# Nanobody mutants against a DUF5615 family PIN-like protein

The target is a DUF5615 family PIN-like protein from Hyphomicrobiales.

Target sequence: MRFLVDAQLPTAVARWISSRGHDAVHVSDLHLQDASDSVIWDLALRESAVIVSKDQDFADRRSRVKMGPQVVWIRIRNSRKAALLARLAEIFTEVEESLLAGETIITAR

Starting nanobody binder, numbered sequentially along its chain: DVQLQASGGGSVQAGGSLRLSCVASQNISSFFTLGWYRQVPGSQRERVALIPSDHTYYAGSVEGRFTISRDNAKNSIYLQMNNLKPEDSAVYYCRAAGPRDYWGQGTQVTVSS

This is the structural model for those sequences.
């Protein structure tokens, strides 16, 4: 699967998702770290990529429309990078299954 | 691998124009974004213009003077540079970015006062 990781998450999240056999890119890899949510949204649609973000706004936008990119909303509390990755490792198999099942908004806690 | 060939650089006087071209060896529609960067010796490469999806982004110092565009059928991206200033002098690099990241070899732009 293809993933586009938003600026508020560490680049290590994109690297970790890629290590699981996906094509994950952080917005800073594209030098789009200062781009608006609309640009990130349109890019994810064009590239058939899942948005990964801590920002509720992508999930809210997805809930208001019938068509859009799938959104993984990261709700793991204020964690150091290593703790965030460890928590993702515990739950990401369920995230992958939900995405494959066609769920539009996946909340990762 | 994708090869990017940049061209169109040269020497012009301030106020002049140049058009840079970058031709890719493969389909450019499969990249998240395409763009132009520039580098002065001793400095890091800086973003000049990006074209993610159908959006365009410019560095503040070039906005209103430079225009990025692409032609997917020709696997090409372009940078039209108008009203050039001495501060625009640099080696210009094109980039195709996504899960894989490719850079052109660069083309020199020199703007004299």
């Amino acid at each position: 699967m293809r993933f586009l990781v938003d600026a508020q998450l560490p680049t290590a999240v994109a690297r970790w998702i890629s290590s699981r056999g996906h094509d994950a890119v952080h917005v800073s890899d594209l030098h789009l770290q200062d781009a608006s949510d609309s640009v990130i949204w349109d890019l994810a649609l064009r590239e058939s990529a899942v948005i990964v973000s801590k920002d509720q706004d992508f999930a809210d936008r997805r809930s208001r429309v019938k068509m859009g990119p799938q959104v993984v909303w990261i709700r793991i509390r204020n964690s150091r990078k290593a703790a965030l990755l460890a928590r993702l490792a515990e739950i990401f198999t369920e995230v992958e299954e939900s995405l494959l099942a066609g769920e539009t908004i996946i909340t990762a806690r | 691998d994708v090869q990017l060939q940049a061209s169109g650089g040269g020497s012009v006087q301030a106020g002049g124009s140049l058009r840079l071209s970058c031709v890719a060896s493969q389909n450019i529609s499969s990249f998240f974004t395409l763009g132009w960067y520039r580098q002065v010796p001793g400095s890091q490469r800086e973003r000049v213009a990006l074209i993610p999806s159908d959006h365009t982004y410019y560095a503040g110092s070039v906005e209103g003077r430079f225009t990025i565009s692409r032609d997917n059928a020709k696997n090409s991206i372009y940078l039209q540079m108008n009203n050039l200033k001495p501060e625009d002098s640099a080696v210009y690099y094109c980039r195709a970015a996504g899960p894989r990241d490719y850079w052109g070899q660069g083309t020199q732009v020199t703007v004299s006062s």

All structures and binding outcomes here come from computation, and none has been measured.

## 1. Would P52W/R95S bind the target better or worse than the starting design?

Worse, according to the prediction. In the starting binder, P52 in CDR2 rests against target L32, while R95 in CDR3 hydrogen-bonds to target H31 and the backbone of target D29. The mutant cannot be placed reliably, so its contacts are unknown. Tryptophan may crowd the site and serine is probably too short for arginine's bonds, but the two effects cannot be separated. The starting design remains the running best.

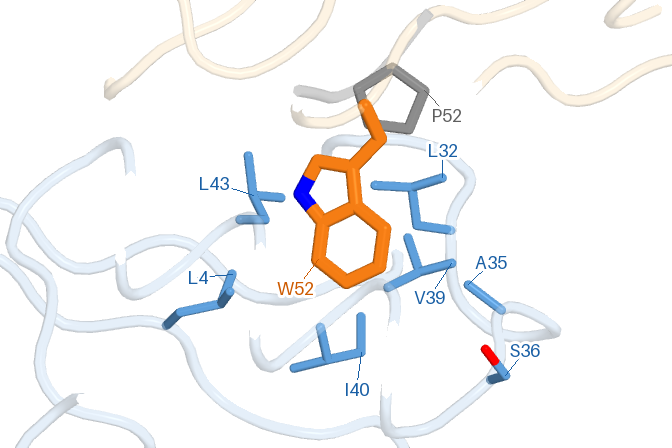
P52W laid onto the earlier pose near target L32, V39 and L43, with the old side chain gray, the new one orange and target residues blue. Each close-up shows one of several predicted models, with close polar atoms joined by dashes; the discussion ignores those that don't recur across predictions.

## 2. Would you expect F32W to destabilise the complex?

No, the complex is likely stabilised, and by a large margin. Binder F32, in CDR1, lies among target R2, L4, L30, L43, E47 and A49. Tryptophan keeps these neighbours except L43, and also reaches F3 and V25 on the target's strands. Elsewhere, binder H55 settles against target D42. The larger ring probably fills this partly hydrophobic site more completely. F32W is carried forward.

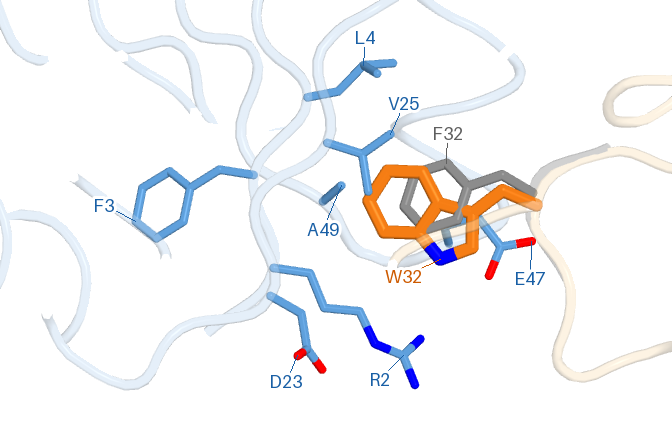
F32W among target R2, F3, L4, D23, V25, E47 and A49.

## 3. What does P52V/P99S do to binding?

It is predicted to impair binding severely. Binder P52 contacts target L32, and P99 in CDR3 lies against target D23 and V25. No dependable pose emerges for the mutant. Losing prolines can loosen loops, and serine offers V25 less nonpolar surface, but either replacement could be responsible. Neither is kept.

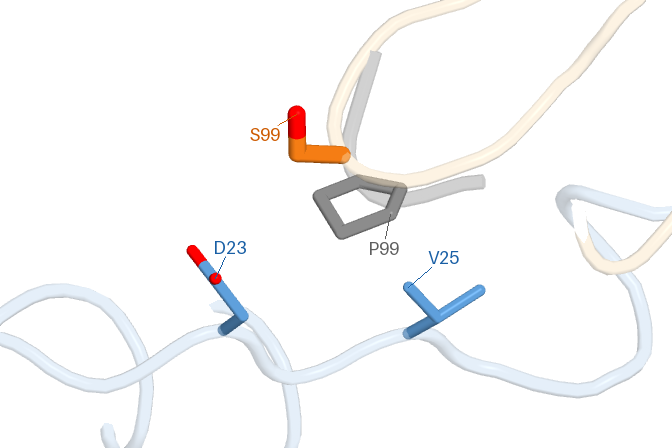
P99S laid onto the earlier pose beside target D23 and V25.

## 4. Would A97I bind better or worse than the running best?

Much worse, by prediction. Binder A97, in CDR3, only grazes target L30, and isoleucine makes similarly faint contact with V25 and D29 instead. Binder W32 gains packing and a hydrogen bond with target D23, and binder L50 meets target L30. However, framework residues Y37 and R47 lose their hydrogen bonds to target H31, and Y37 loses its packing there too. The branched side chain seems to shift the binder at the expense of its hold on H31. Alanine stays.

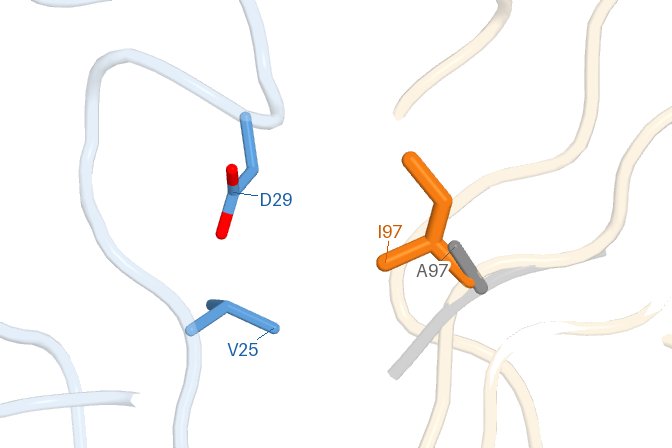
A97I near target V25 and D29, with the old binder laid onto the new pose.

## 5. Is D54V/H55Y likely to destabilise the complex?

Yes, the model points to a less stable complex. In the binder's CDR2, D54 has no steady partner, while H55 contacts target V39 and hydrogen-bonds to D42. V54 just brushes D42. Y55 covers target S38, V39 and D42 but lacks the hydrogen bond. That loss may outweigh the wider packing and a new bond from the backbone of binder P52 to target R46, although neither replacement is isolated here. The pair is dropped.

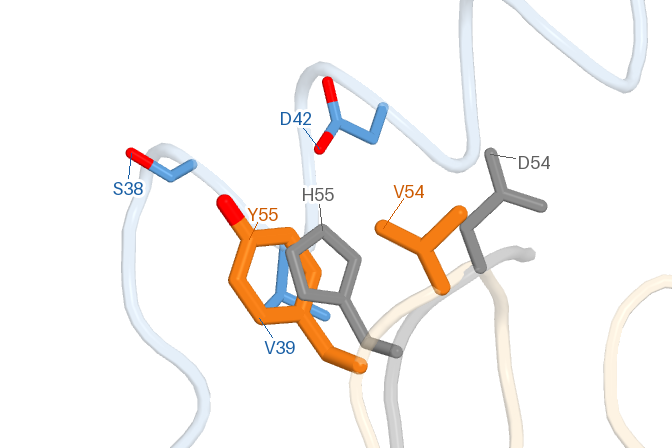
D54V/H55Y beside target S38, V39 and D42.

## 6. How does P52V/Y57Q affect binding?

It enhances predicted binding. Where binder P52 meets only target L32, valine also reaches V39 and L43, a hydrophobic patch suited to its branched side chain. Nearby in CDR2, Y57 lies against target L32, A35 and V39, which glutamine only skims. Binder W32 trades target F3 for L43, and binder S53 gains a hydrogen bond to the L43 backbone.

Better seating of CDR2 is a plausible explanation, though the credit belongs to the pair. Valine at 52 is evidently acceptable in this setting, which casts suspicion on P99S in mutant 3. Both P52V and Y57Q join F32W in the running best.

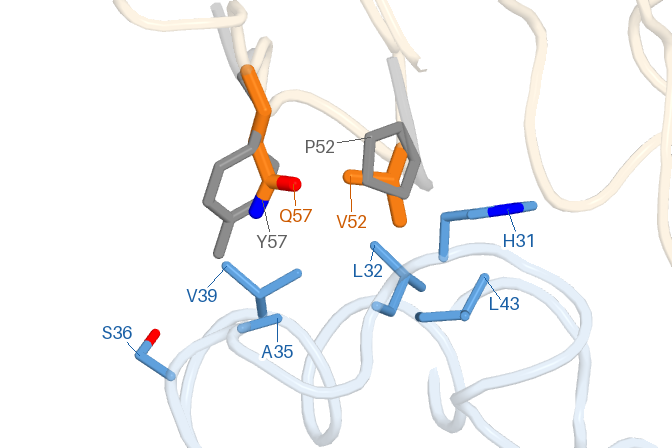
P52V/Y57Q near target H31, L32, A35, V39 and L43.

## 7. Does S53M bind better or worse than the running best?

It is expected to bind far worse. Binder S53 sits against target D42 and hydrogen-bonds to the backbone of helical L43. With methionine, the model finds no convincing placement. A small polar residue can approach a backbone closely, whereas methionine is longer and has no hydroxyl, so both fit and bonding may suffer. Serine is retained.

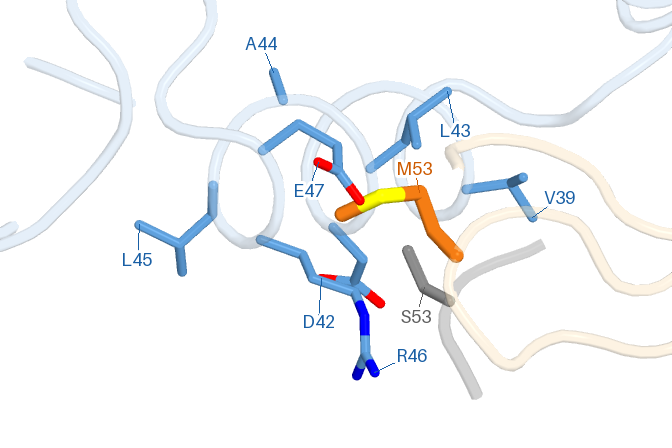
S53M laid onto the earlier pose near target V39, D42, L43, R46 and E47.

## 8. Would you expect H55Y/A97I to make the complex less stable?

Yes, it is likely much less stable. Binder H55 contacts target V39 and bonds to D42, while A97 lightly touches target L30. The mutant's pose is too uncertain to show new contacts. A97I alone was already unfavorable in mutant 4 and could account for the decline, so tyrosine's share is unclear. The running best is unchanged.

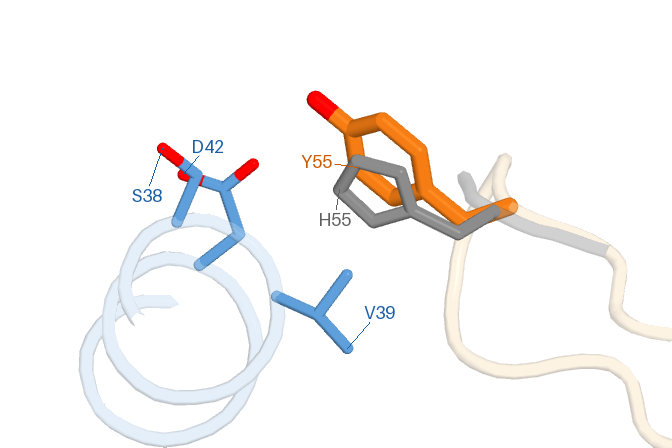
H55Y laid onto the earlier pose beside target S38, V39 and D42.

## 9. What does R95N/G98D do to binding?

It sharply weakens binding in the model. Binder R95 hydrogen-bonds to target H31 and the D29 backbone, but the shorter asparagine only grazes H31. In the same loop, G98 lightly touches target V25 and L30, while aspartate finds no lasting partner.

Binder D101 picks up a bond to target H31 as Y37 loses its own, and binder T33 gains contact with target L32. Binder W32 also leaves target L4, and S53 loses its packing against target D42. Arginine's lost reach may matter, as may adding a negative charge near the target's aspartates. Neither replacement is kept.

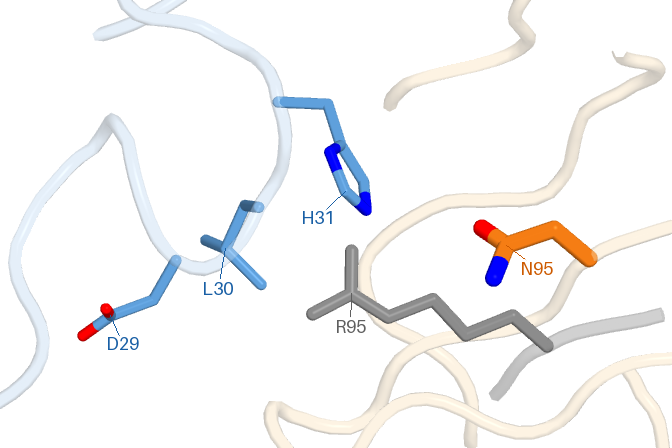
R95N beside target D29, L30 and H31.

## 10. Would H55Y/P99S bind better or worse than the running best?

The prediction is far worse. The replacements remove the binder's histidine that bonds to target D42 and its proline that rests on the strand residues D23 and V25. No trustworthy pose results. Each replacement has appeared in other unfavorable pairs, which suggests that the original residues are useful without showing which matters more. H55 and P99 stay.

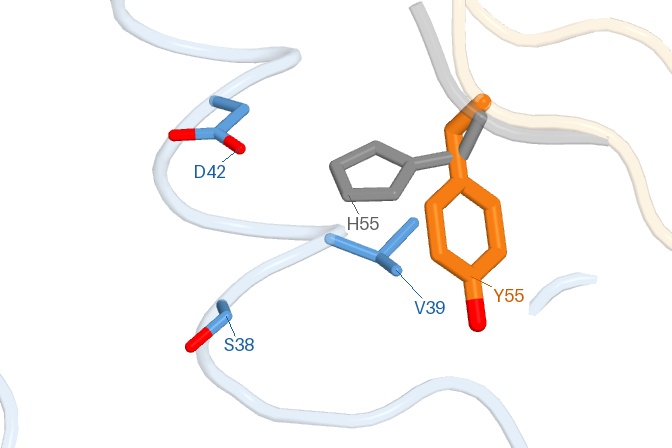
H55Y laid onto the earlier pose next to target S38, V39 and D42.

## 11. Should F31N be expected to destabilise the complex?

Yes, strong destabilisation is predicted. Binder F31, in CDR1, makes only glancing contact with target E47, yet the asparagine mutant has no reliable pose. So light a contact does not explain the result. The ring may instead support the shape of the loop that presents W32. Phenylalanine is kept.

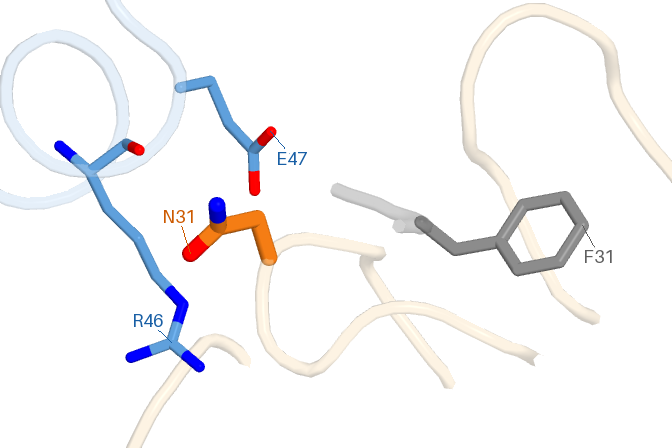
F31N laid onto the earlier pose near target R46 and E47.

## 12. What effect does D54E/A97Y have on binding?

It is computed to impair binding greatly. Binder D54 has no steady target contact, and A97 just reaches target L30. The mutant's placement is unresolved. Glutamate keeps the charge and adds a little length, whereas tyrosine adds a whole ring where isoleucine was already unfavorable. Crowding at 97 is therefore the likelier cause, though it is not isolated. Both replacements are discarded.

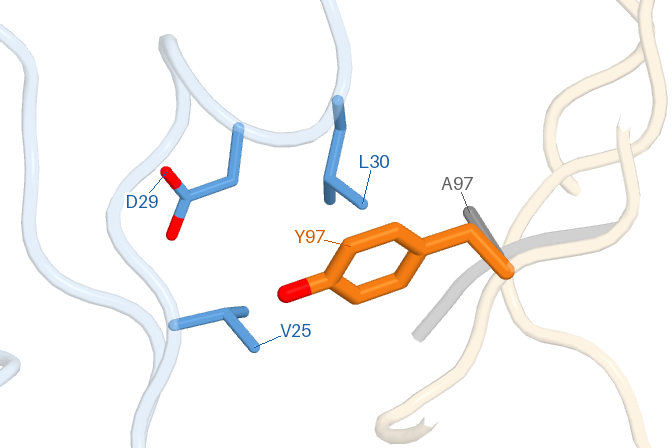
A97Y near target V25, D29 and L30.

## 13. Does H55N/G98Q bind the target better or worse than the running best?

Considerably worse, the model suggests. Binder H55 offers a ring to target V39 and a hydrogen bond to D42, while G98 skims target V25 and L30. The mutant yields no credible pose. Asparagine can hydrogen-bond but has less surface for packing, and glutamine may not fit the space or backbone shape that glycine allows. Either could contribute, and neither is carried forward.

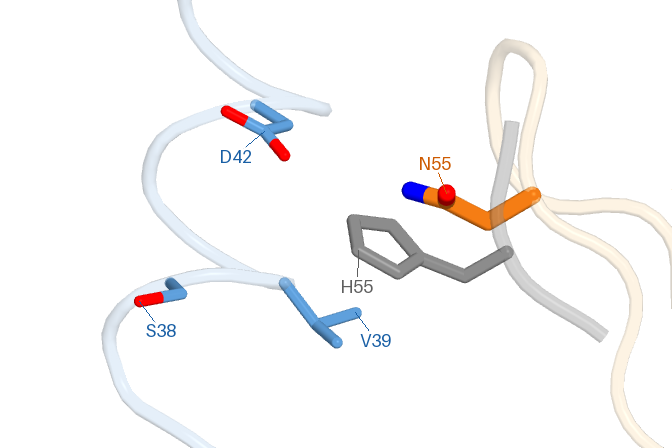
H55N beside target S38, V39 and D42.

## 14. Would you expect R95K to destabilise the complex?

Yes, the complex is likely destabilised to a large degree. Binder R95 hydrogen-bonds to target H31 and the D29 backbone, whereas lysine merely brushes both residues. Since this lone replacement preserves the positive charge, charge appears insufficient. Arginine's reach and its flat group of hydrogen-bond donors probably matter, which also fits the serine and asparagine mutants. R95 remains.

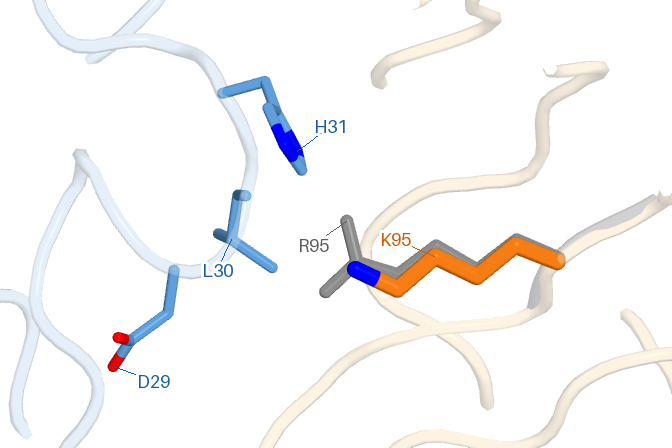
R95K beside target D29, L30 and H31.

## 15. What does F31M/S53R do to binding?

It causes a steep fall in predicted binding. Binder F31 grazes target E47, and S53 nestles against target D42 while bonding to the L43 backbone. The mutant cannot be positioned with confidence. Arginine might seem suited to the acidic D42, but it may be too long here, as methionine may be. Losing the ring at 31 could add to the cost. The pair is not adopted.

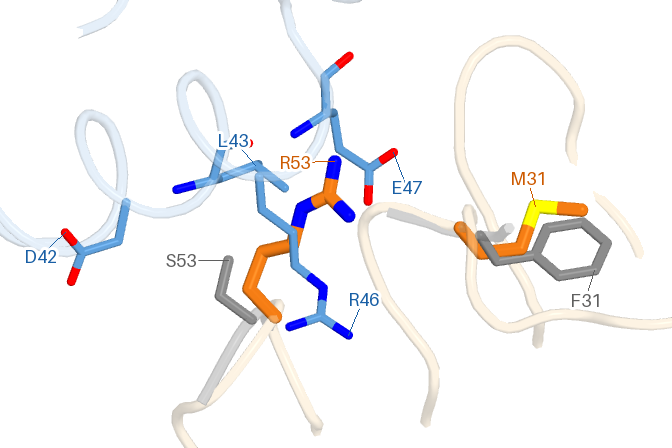
F31M/S53R laid onto the earlier pose near target D42, L43, R46 and E47.

## 16. Would T33N/A97Y bind better or worse than the running best?

Its modelled binding is much worse. Binder T33, in CDR1, rests against target L30, which A97 also touches lightly. No firm pose shows where the new side chains go. Asparagine brings a polar amide next to a leucine, and tyrosine again enlarges position 97, so poor chemistry and crowding are both possible. The running best stands.

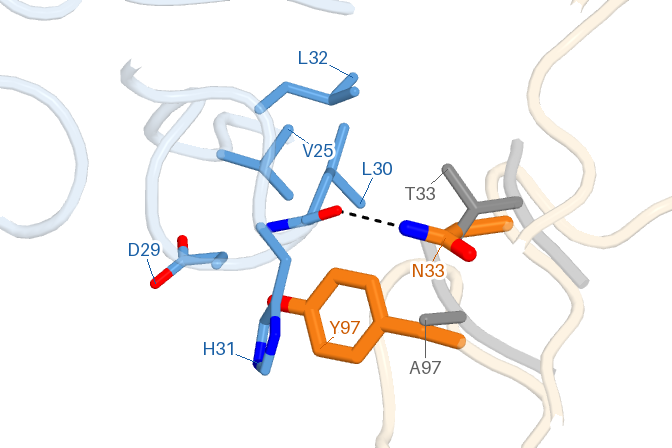
T33N/A97Y near target V25, D29, L30, H31 and L32.

## 17. Is T33Y/S53K likely to make the complex less stable?

Yes, a far less stable complex is expected. Both replacements enlarge small binder residues that lie against the target, T33 at L30 and S53 at D42 and L43. The mutant's pose is uncertain. Lysine fits the pattern of long side chains faring badly at 53, although tyrosine could also obstruct the approach to L30. Neither is retained.

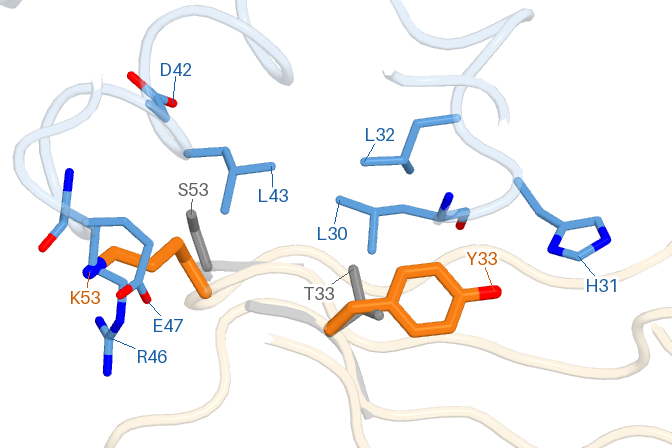
T33Y/S53K laid onto the earlier pose near target L30, H31, L32, D42, L43 and R46.

## 18. How does T33G/D54V affect binding?

It improves predicted binding. Binder T33 lies against target L30, which glycine only grazes. Binder D54 has no steady partner, but valine leans on target R46, perhaps using the nonpolar stem of that side chain.

In CDR1, the backbone of binder S30 gains a hydrogen bond to target R2, and W32 regains target F3 and bonds to D23. In exchange, W32 leaves target L43, binder V52 leaves target L32, and binder R47 loses its bond to the target H31 backbone. Glycine may let CDR1 settle toward the strands, but neither replacement can take sole credit. D54V's different outcome in mutant 5 may reflect H55Y or the earlier background. Both T33G and D54V are carried forward.

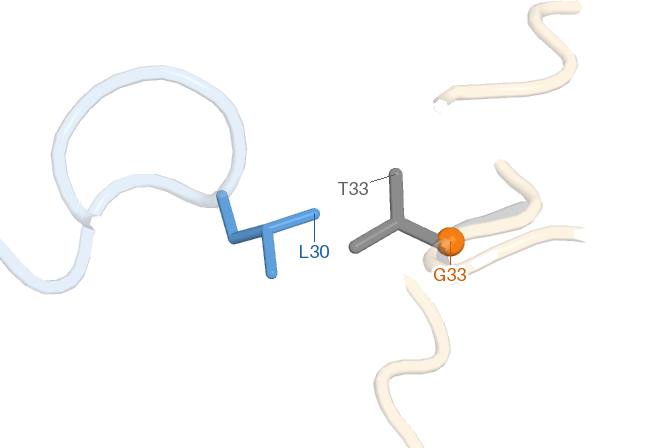
T33G beside target L30, with the old binder laid onto the new pose.

## Which design is best overall?

The best design carries F32W/T33G/P52V/D54V/Y57Q. It is predicted to bind far better than the start, and its interface is modelled with confidence.

Final sequence: DVQLQASGGGSVQAGGSLRLSCVASQNISSFWGLGWYRQVPGSQRERVALIVSVHTQYAGSVEGRFTISRDNAKNSIYLQMNNLKPEDSAVYYCRAAGPRDYWGQGTQVTVSS

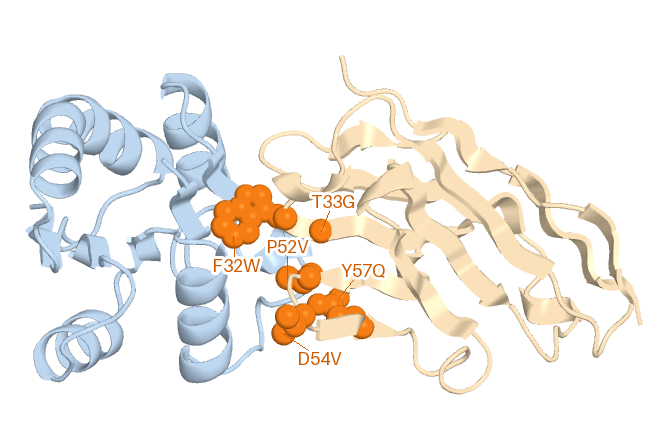
The whole final complex, with the target pale blue, the binder pale orange and side chains that differ from the start as orange spheres.

## What does this target want from a binder?

The predictions favor a large aromatic residue at binder position 32. Tryptophan, the only gain traced to a single replacement, covers target R2, F3, L4, V25, L30, E47 and A49 and hydrogen-bonds to D23. The backbone of binder S30 supports it with a bond to target R2.

Around target L30 and H31, the models favor nonpolar cover combined with well-placed hydrogen bonds. In the final design, binder L50 and V52 contact L30, and Q57 bonds to its backbone. Binder Y37 and R47 flank H31, with Y37 bonding to it, and R95 bonds to the target D29 backbone. At the edges, compact nonpolar side chains appear to suit: binder V52 against target L43, V54 against target R46 and P99 against target D23. Glycine at 33, valine at 52 and 54, and glutamine at 57 are supported only as members of pairs.

The predictions argue against replacing binder R95, even with lysine, against long side chains at 53, against bulk at 97, and against losing the ring at 31. They also lean toward keeping H55, G98 and P99 and avoiding bulk at 33, though that evidence comes only from double mutants. A position that hardly touches this target is not necessarily free to change.